# Varying a nanobody against a Bacillus group-specific protein

Target, the group-specific protein from Bacillus: MYPTFQYFLKSYCTLSIQEEEITDVMTEFAEQEDQETIANLQHELVHMQKENSWEDGCLLAAKQGNRIWSLEETREHIETFLHVLQNKKA

Starting nanobody (both chains are numbered sequentially): EVQLVESGGGLVQPGGSLTLSCAASGFTGVFHRMAWYRQAPGKKRELVAGIFKSGTTSYADSVKGRFTISRDNAKNSVYLQMNSLRAEDTAVYYCAARSLDKREREATDYWGQGTLVTVSS

Computed backbone of the complex, before any changes:
Amino acid sequence: MYPTFQYFLKSYCTLSIQEEEITDVMTEFAEQEDQETIANLQHELVHMQKENSWEDGCLLAAKQGNRIWSLEETREHIETFLHVLQNKKA
Amino acid sequence: EVQLVESGGGLVQPGGSLTLSCAASGFTGVFHRMAWYRQAPGKKRELVAGIFKSGTTSYADSVKGRFTISRDNAKNSVYLQMNSLRAEDTAVYYCAARSLDKREREATDYWGQGTLVTVSS
Repeated sequence: MYPTFQYFLKSYCTLSIQEEEITDVMTEFAEQEDQETIANLQHELVHMQKENSWEDGCLLAAKQGNRIWSLEETREHIETFLHVLQNKKA
Repeated sequence: EVQLVESGGGLVQPGGSLTLSCAASGFTGVFHRMAWYRQAPGKKRELVAGIFKSGTTSYADSVKGRFTISRDNAKNSVYLQMNSLRAEDTAVYYCAARSLDKREREATDYWGQGTLVTVSS
């Protein structure tokens, strides 16, 4: 579940990114990936938000992104990611 | 065969500076990300700094403001400028690079052999 989010975590978030830099990491993803991949991630994160599936996001961050997020941090990060993906210039 | 070769390590006094370099060979693309790690005796290897293909950087808290990472995408090379060195920066420094296969959603990590940095008076 959430294959594009797992790809983002594995490929962009592991090994070197401090938590305060996480918004910059999502911006990097949006600049480097094609529109289909970006849209897939948006759909996945919207689904997580609609279902309030923050535990799933937290588990994936730990397993795939080498990051320990609380449920509240997970919600905040996912909402920030959606803002970045949905609003390029604001 | 991909190879990463570090250079620039050595002995330096506290407060001094060093520049580490890492050159890659055998890779026909641009690495998604390059990074420097370090390992002091008896400790776990830790991330020092990383840089994406785009130039976006990240740093460990312990080195922010003192170390600067940069890369040359045309050469697949990465550099670490280390200033205001302290005894606790003594370690073997490793170059690392990550390639992505976006079709397979796979990442491959490559490691250099390391270069020793000793900060001692």

All structures and outcomes described here were predicted by a model, and none was measured in an experiment.

## 1. F52Y

This mutation added a hydroxyl to the binder's Phe52 in CDR2. The parent, here the starting nanobody, could not be placed reliably on the target, so the old residue's contacts were unknown.

The variant was a poorer predicted binder and was dropped. Its placement was also uncertain, leaving no structural explanation.

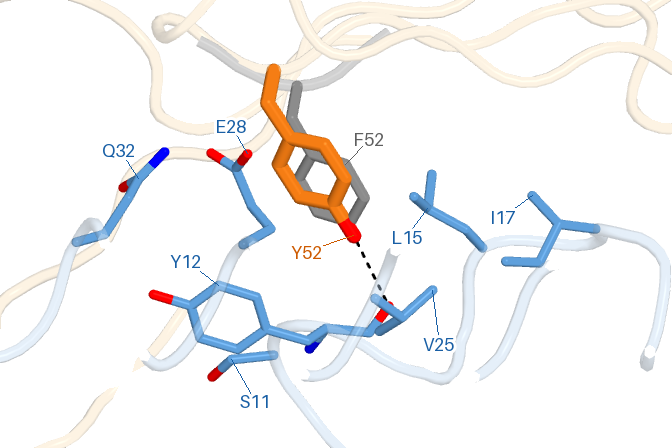
F52Y is shown with target residues including Tyr12, Val25 and Glu28, with the old side chain gray, the new one orange and the target's residues blue. In every panel, a dashed line is a polar contact in that particular model; the text counts only contacts that most of the models share.

## 2. Y59F

The binder's Tyr59 in CDR2, whose partners were likewise unknown, lost its hydroxyl but kept its ring.

Predicted affinity was about the same, and the parent stayed. With neither complex well defined, this said little about the hydroxyl's role.

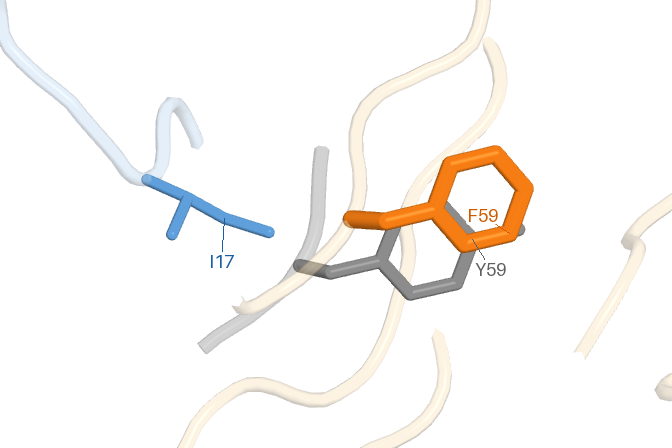
Y59F is shown with target Ile17.

## 3. R33G+S54D+R105G

Glycines replaced the binder's Arg33 in CDR1 and Arg105 in CDR3, while Ser54 in CDR2 became aspartate. None had established contacts.

The combination was expected to reduce affinity and was discarded. It made the binder more negative and probably more flexible, but no dependable binding mode emerged to show whether either mattered.

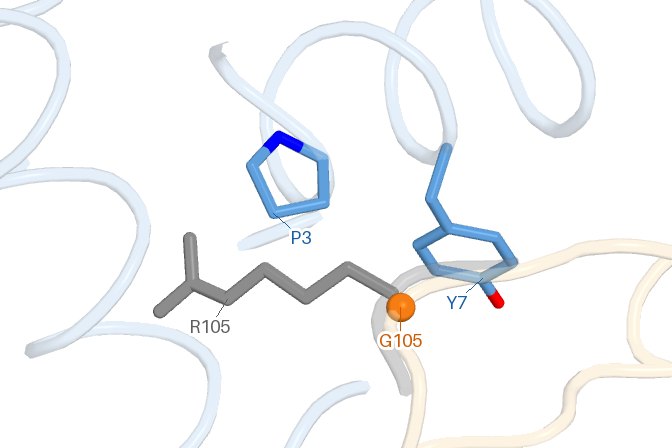
R105G is shown with target Pro3 and Tyr7, with the old binder superimposed on the new pose.

## 4. K53S+S58I

In the binder's CDR2, Lys53 became a small, neutral serine and Ser58 a branched, hydrophobic isoleucine. What the old residues touched was undetermined.

Predicted affinity was lower, so the parent was kept. The variant's position on the target was too uncertain to suggest a cause.

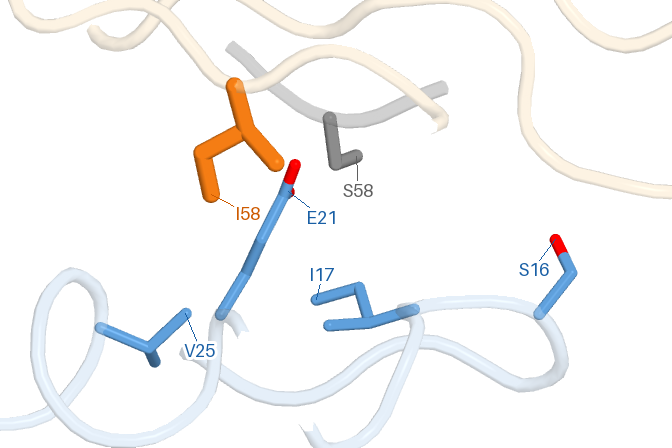
S58I is shown with target Ser16, Ile17, Glu21 and Val25.

## 5. T57I+L100H+R105T

The binder's Thr57 in CDR2 became isoleucine, while Leu100 and Arg105 in CDR3 became histidine and threonine. Their original partners were unknown.

This variant was a poorer predicted binder and was set aside. It offered no trustworthy contacts through which to trace the loss.

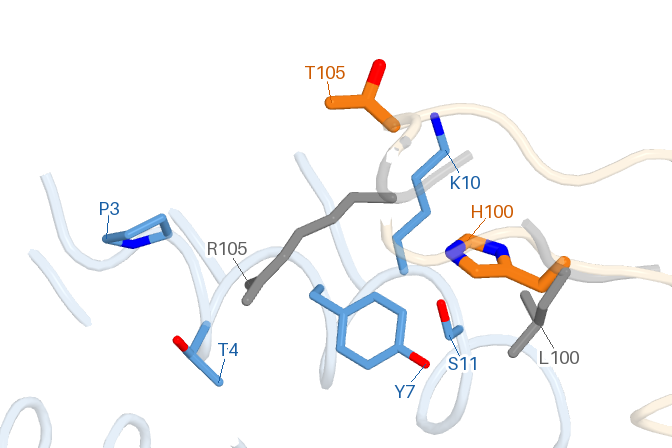
L100H+R105T is shown with target Pro3, Thr4, Tyr7, Lys10 and Ser11.

## 6. K53N+T56Q+S58V

Three binder residues in CDR2, all without assigned contacts, changed together: Lys53 to asparagine, Thr56 to glutamine and Ser58 to valine.

These mutations were expected to reduce affinity and were not kept. The complex again remained too ill defined to explain why.

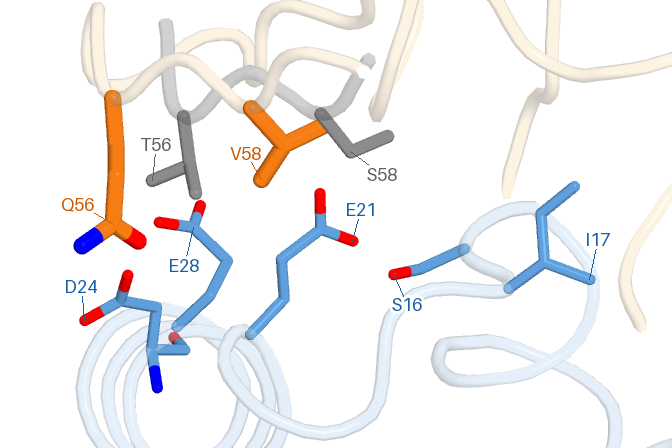
T56Q+S58V is shown with target Ser16, Ile17, Glu21, Asp24 and Glu28.

## 7. S54G+R105Y

The binder's Ser54 lost its side chain, and its Arg105 traded a positive charge for an aromatic ring. Neither had known partners in the parent.

Predicted affinity was essentially unchanged, and the starting nanobody remained the parent. The variant had no reliable placement either.

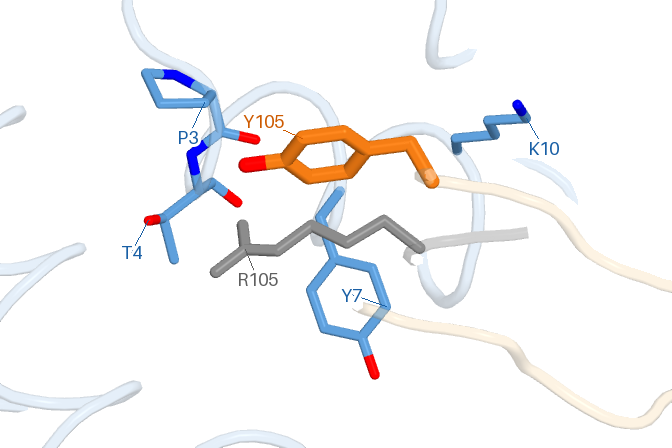
R105Y is shown with target Pro3, Thr4, Tyr7 and Lys10.

## 8. A107P

Proline replaced the binder's Ala107 in CDR3, another residue whose contacts were unknown.

The variant was a better predicted binder and became the parent. The nanobody could now be placed on the target, with its Pro107 resting against target Lys10. Proline restricts the backbone and offers a small nonpolar ring, so it may have steadied CDR3 in a suitable shape while meeting the hydrocarbon part of the lysine.

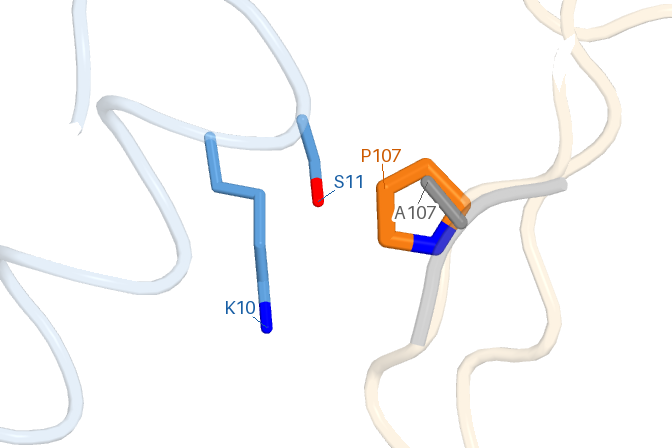
A107P is shown with target Lys10 and Ser11.

## 9. S58K+K102L+R105M

In the parent, binder Ser58 only grazed target Ile17 and Glu21. Binder Lys102 hydrogen-bonded to the backbone of target Gln32 and lay against Glu33. Binder Arg105 contacted target Tyr7 and made hydrogen bonds to Thr37 and, through its own backbone, Lys10.

Predicted affinity was much lower, and the variant was dropped. It no longer had a well-defined position. Replacing two charged CDR3 side chains with nonpolar ones may have removed useful polar contacts, although the lysine at 58 could also have been responsible.

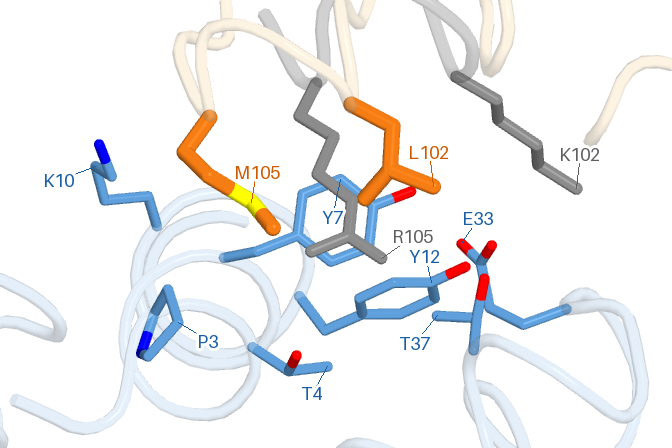
K102L+R105M is shown with target residues including Tyr7, Lys10, Glu33 and Thr37.

## 10. F52D+K102N

Binder Phe52, which lay against target Tyr12 and Glu28, became aspartate. Binder Lys102, which reached target Gln32 and Glu33, became the shorter asparagine.

The result was a far poorer predicted binder and was not kept. No reliable complex remained. Putting a carboxylate in place of a nonpolar ring beside target Glu28 plausibly cost packing and added repulsion, but its effect could not be separated from that of K102N.

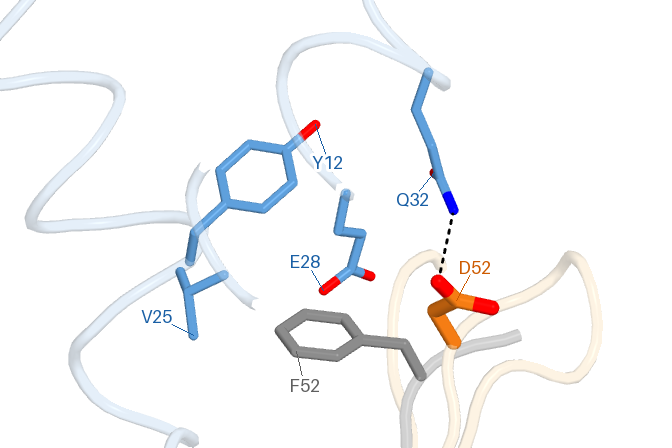
F52D is shown with target Tyr12, Val25, Glu28 and Gln32.

## 11. S58D

Aspartate replaced binder Ser58, which made only glancing contact with target Ile17 and Glu21.

The mutation was expected to leave affinity about the same, and the parent stayed. Binder Asp58 pressed against target Glu21, bringing two negative charges close together. The added contact and the repulsion may have roughly cancelled.

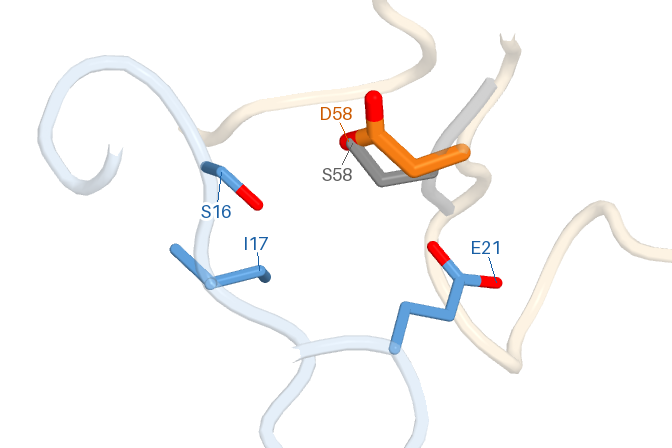
S58D is shown with target Ser16, Ile17 and Glu21.

## 12. L100H+P107A

Binder Leu100, nestled against target Tyr7, Ser11 and Tyr12, became histidine. Binder Pro107, which touched target Lys10, reverted to alanine.

The pair was expected to reduce affinity greatly and was discarded. The binding mode became uncertain again. Losing the proline that had helped in variant 8 probably contributed, and a more polar histidine may also have suited the target's tyrosines less well than leucine.

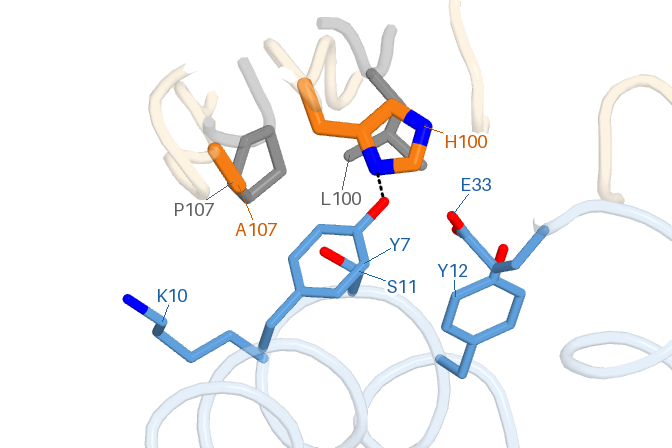
L100H+P107A is shown with target Tyr7, Lys10, Ser11, Tyr12 and Glu33.

## 13. H32Y+T56Y+R98M

Each of the binder's CDRs received a mutation. Its His32 had hydrogen-bonded to the backbone of target Ser11 and touched Tyr12. Its Thr56 had hydrogen-bonded to target Glu28, and its Arg98 to the backbone of target Lys10 and Ser11.

Predicted affinity was far lower, so the parent was retained. The variant could not be positioned with confidence. Methionine cannot donate arginine's side-chain hydrogen bonds, and two bulky tyrosines may have crowded the interface. Any of the three could have driven the loss.

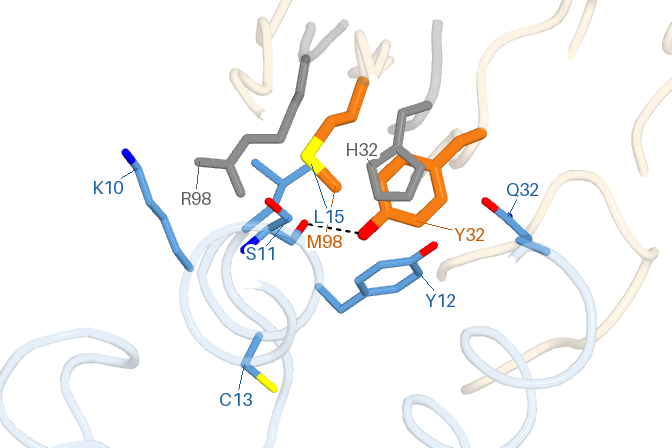
H32Y+R98M is shown with target residues including Lys10, Ser11, Tyr12 and Gln32.

## 14. R105K

Lysine preserved the charge of binder Arg105, which lay along target Tyr7, hydrogen-bonded to Thr37 and used its backbone to bond to Lys10.

The variant was a comparable predicted binder and did not replace the parent. Binder Lys105 kept the contact with target Tyr7 but neither hydrogen bond. This suggested that those bonds added little in this setting, as often happens where water can substitute for a polar partner.

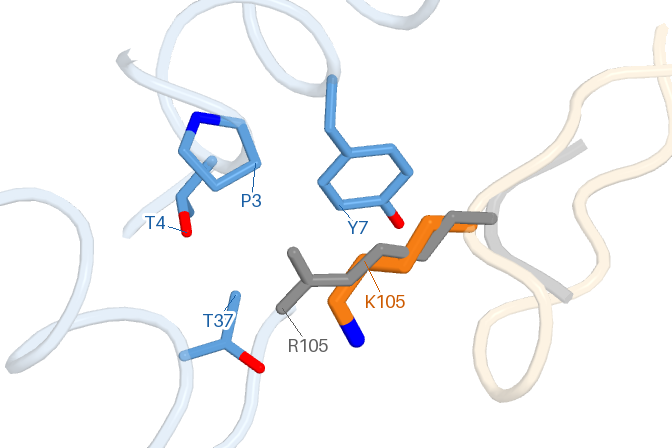
R105K is shown with target Pro3, Thr4, Tyr7 and Thr37.

## 15. H32N+R33I+S54G

Binder His32 had touched target Tyr12 and bonded to the backbone of Ser11, while binder Arg33 only brushed target Thr14. Binder Ser54 had hydrogen-bonded to target Glu28.

The combination was expected to enhance affinity greatly, and this variant became the parent.

Binder Asn32 now hydrogen-bonded to target Gln32, and binder Ile33 and framework Leu47 both met target Leu15. The backbones of binder Gly54 and Gly55 bonded to target Glu28, and binder Phe52 gained contact with target Val25. In exchange, binder Leu100 lost target Tyr7, and binder Lys102 lost target Gln32 and Glu33.

Nonpolar cover for the target's leucine and a closer fit around its glutamate probably outweighed those losses. S54G had brought no gain alongside R105Y in variant 7, so its value may have depended on the surrounding sequence.

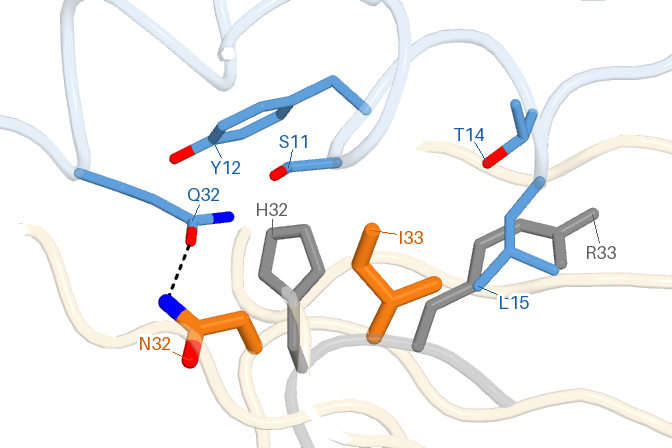
H32N+R33I is shown with target Ser11, Tyr12, Thr14, Leu15 and Gln32.

## 16. G54S

Binder Gly54, whose backbone hydrogen-bonded to target Glu28, reverted to serine.

Predicted affinity was lower, and glycine was kept. Ser54 still bonded to target Glu28, but the backbone bonds from binder Gly55 and Thr56 to that glutamate disappeared, as did the contact between binder Lys53 and target Gln32. This single mutation isolated a contribution from glycine, which probably let the loop turn so that successive backbone NH groups faced the carboxylate.

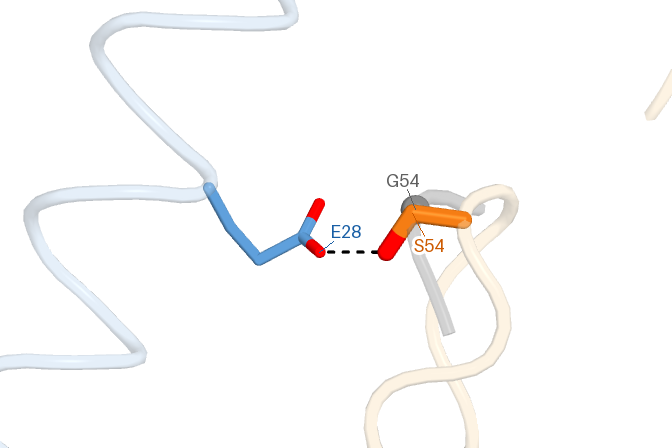
G54S is shown with target Glu28.

## 17. Y59F+R98D+K102R

Binder Tyr59 had bonded through its backbone to target Gln18, and binder Lys102 had formed a salt bridge with target Asp34. Binder Arg98 had hydrogen-bonded to target Thr14 and the backbone of Lys10 and Ser11, while leaning on Leu15.

The variant was a much poorer predicted binder and was dropped. Its contacts could not be assigned reliably. R98D was the likeliest cause, since a short, negative aspartate cannot replace arginine as a donor to backbone carbonyls. The other two mutations were conservative, though neither was tested alone in this parent.

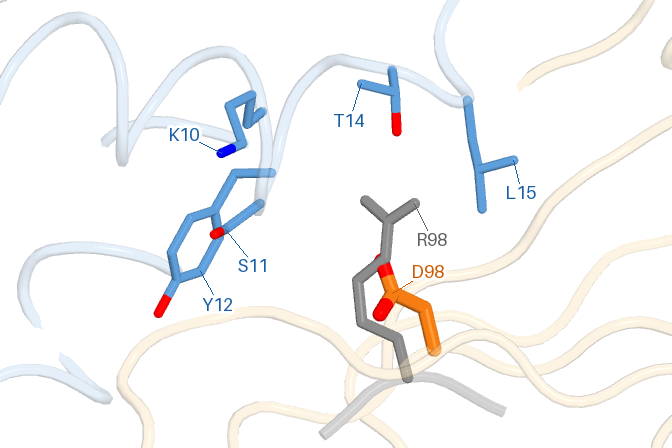
R98D is shown with target Lys10, Ser11, Tyr12, Thr14 and Leu15.

## 18. F52R+R98S

Arginine replaced binder Phe52, which sat among target Tyr12, Ser16, Val25 and Glu28. Serine replaced binder Arg98, the partner of target Lys10, Ser11, Thr14 and Leu15.

These mutations were expected to reduce affinity sharply and were not carried forward. Binder Arg52 touched target Tyr12 and Val25 and bonded to the Tyr12 backbone, but came close to the positive charge of target Arg67. Binder Ser98 made no consistent contact.

Elsewhere, the binder's Ile33, Thr56 and Leu100 gained contacts with target Tyr12, Asp24 and Tyr7, respectively, while its Asn32, Gly55 and Ser58 lost interactions with target Gln32, Glu28 and Ser16. The new contacts apparently could not offset the repulsion and the missing hydrogen bonds, though each mutation's share was unresolved.

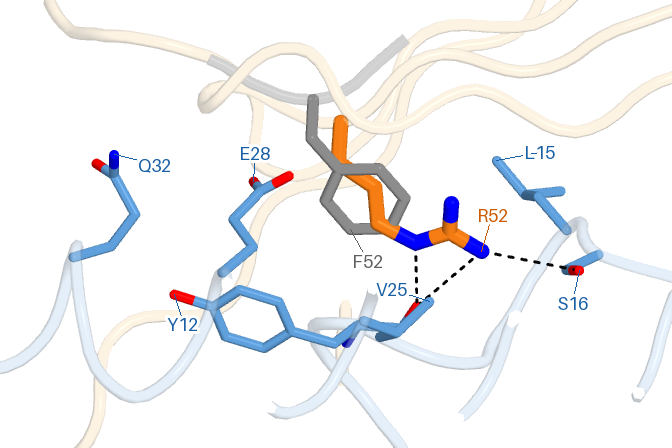
F52R is shown with target residues including Tyr12, Ser16, Val25 and Glu28.

## 19. K102R+R105Y

Binder Lys102, salt-bridged to target Asp34, became arginine. Tyrosine replaced binder Arg105, which touched target Tyr7 and hydrogen-bonded to Thr4 and, through its own backbone, Lys10.

Predicted affinity was higher, and both mutations were kept. Binder Arg102 stayed against target Asp34 without the salt bridge. Binder Tyr105 spread across target Pro3, Thr4 and Tyr7, kept the backbone bond to Lys10 and hydrogen-bonded to Asn40. Binder Leu100 also regained target Tyr7.

A broad ring with a polar tip plausibly suited this helical surface, but neither mutation was isolated. R105Y had also appeared in the neutral variant 7, so any benefit may have required an already well-positioned CDR3.

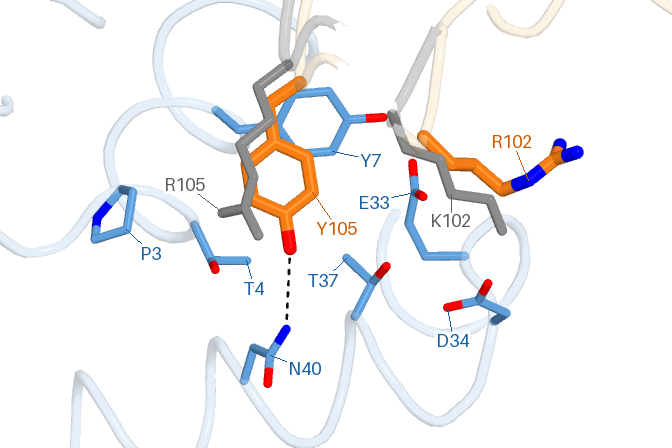
K102R+R105Y is shown with target residues including Pro3, Thr4, Tyr7, Asp34 and Asn40.

## The resulting design and what the predictions favored

The best design was variant 19, carrying H32N+R33I+S54G+K102R+R105Y+A107P. It was a far better predicted binder than the starting nanobody, although confidence in its modelled interface was only moderate.

Final sequence: EVQLVESGGGLVQPGGSLTLSCAASGFTGVFNIMAWYRQAPGKKRELVAGIFKGGTTSYADSVKGRFTISRDNAKNSVYLQMNSLRAEDTAVYYCAARSLDRREYEPTDYWGQGTLVTVSS

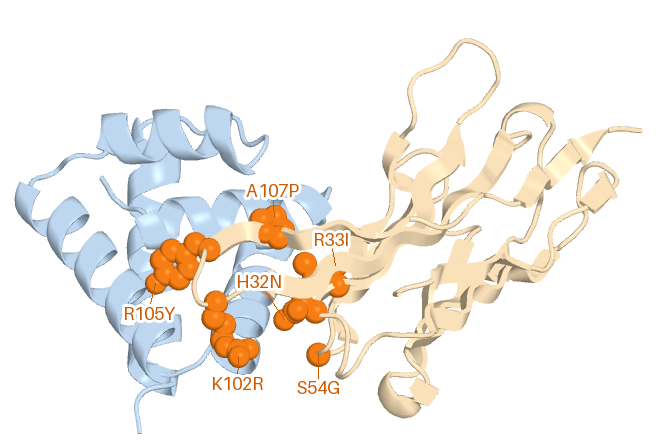
The final complex is shown with the target pale blue, the binder pale orange and the side chains that differ from the start as orange spheres.

Along the target's helical stretch from Pro3 to Leu15, the predictions favored a CDR3 with proline at 107 against target Lys10 and arginine at 98 donating hydrogen bonds to the target backbone. The preferred design also had leucine at 100 against target Tyr7 and Tyr12, and tyrosine at 105 across target Pro3, Thr4 and Tyr7. Target Leu15 appeared to suit hydrophobic neighbors, supplied by the binder's Ile33 and framework Tyr37 and Leu47.

Around target Val25 and Glu28, the predictions favored phenylalanine at binder position 52 and glycine at 54, with the CDR2 backbone and Thr56 bonding to the glutamate. Binder Asn32 provided a polar partner for target Gln32, and a long, positive side chain at binder position 102 lay against target Asp34.

Pro107 and Gly54 had the clearest support, because each was tested alone. Most other preferences were inferred from combined mutations. The predictions argued against reverting those two residues, and disfavored variants that put a charge at 52, removed arginine from 98, placed histidine at 100 or neutralized 102.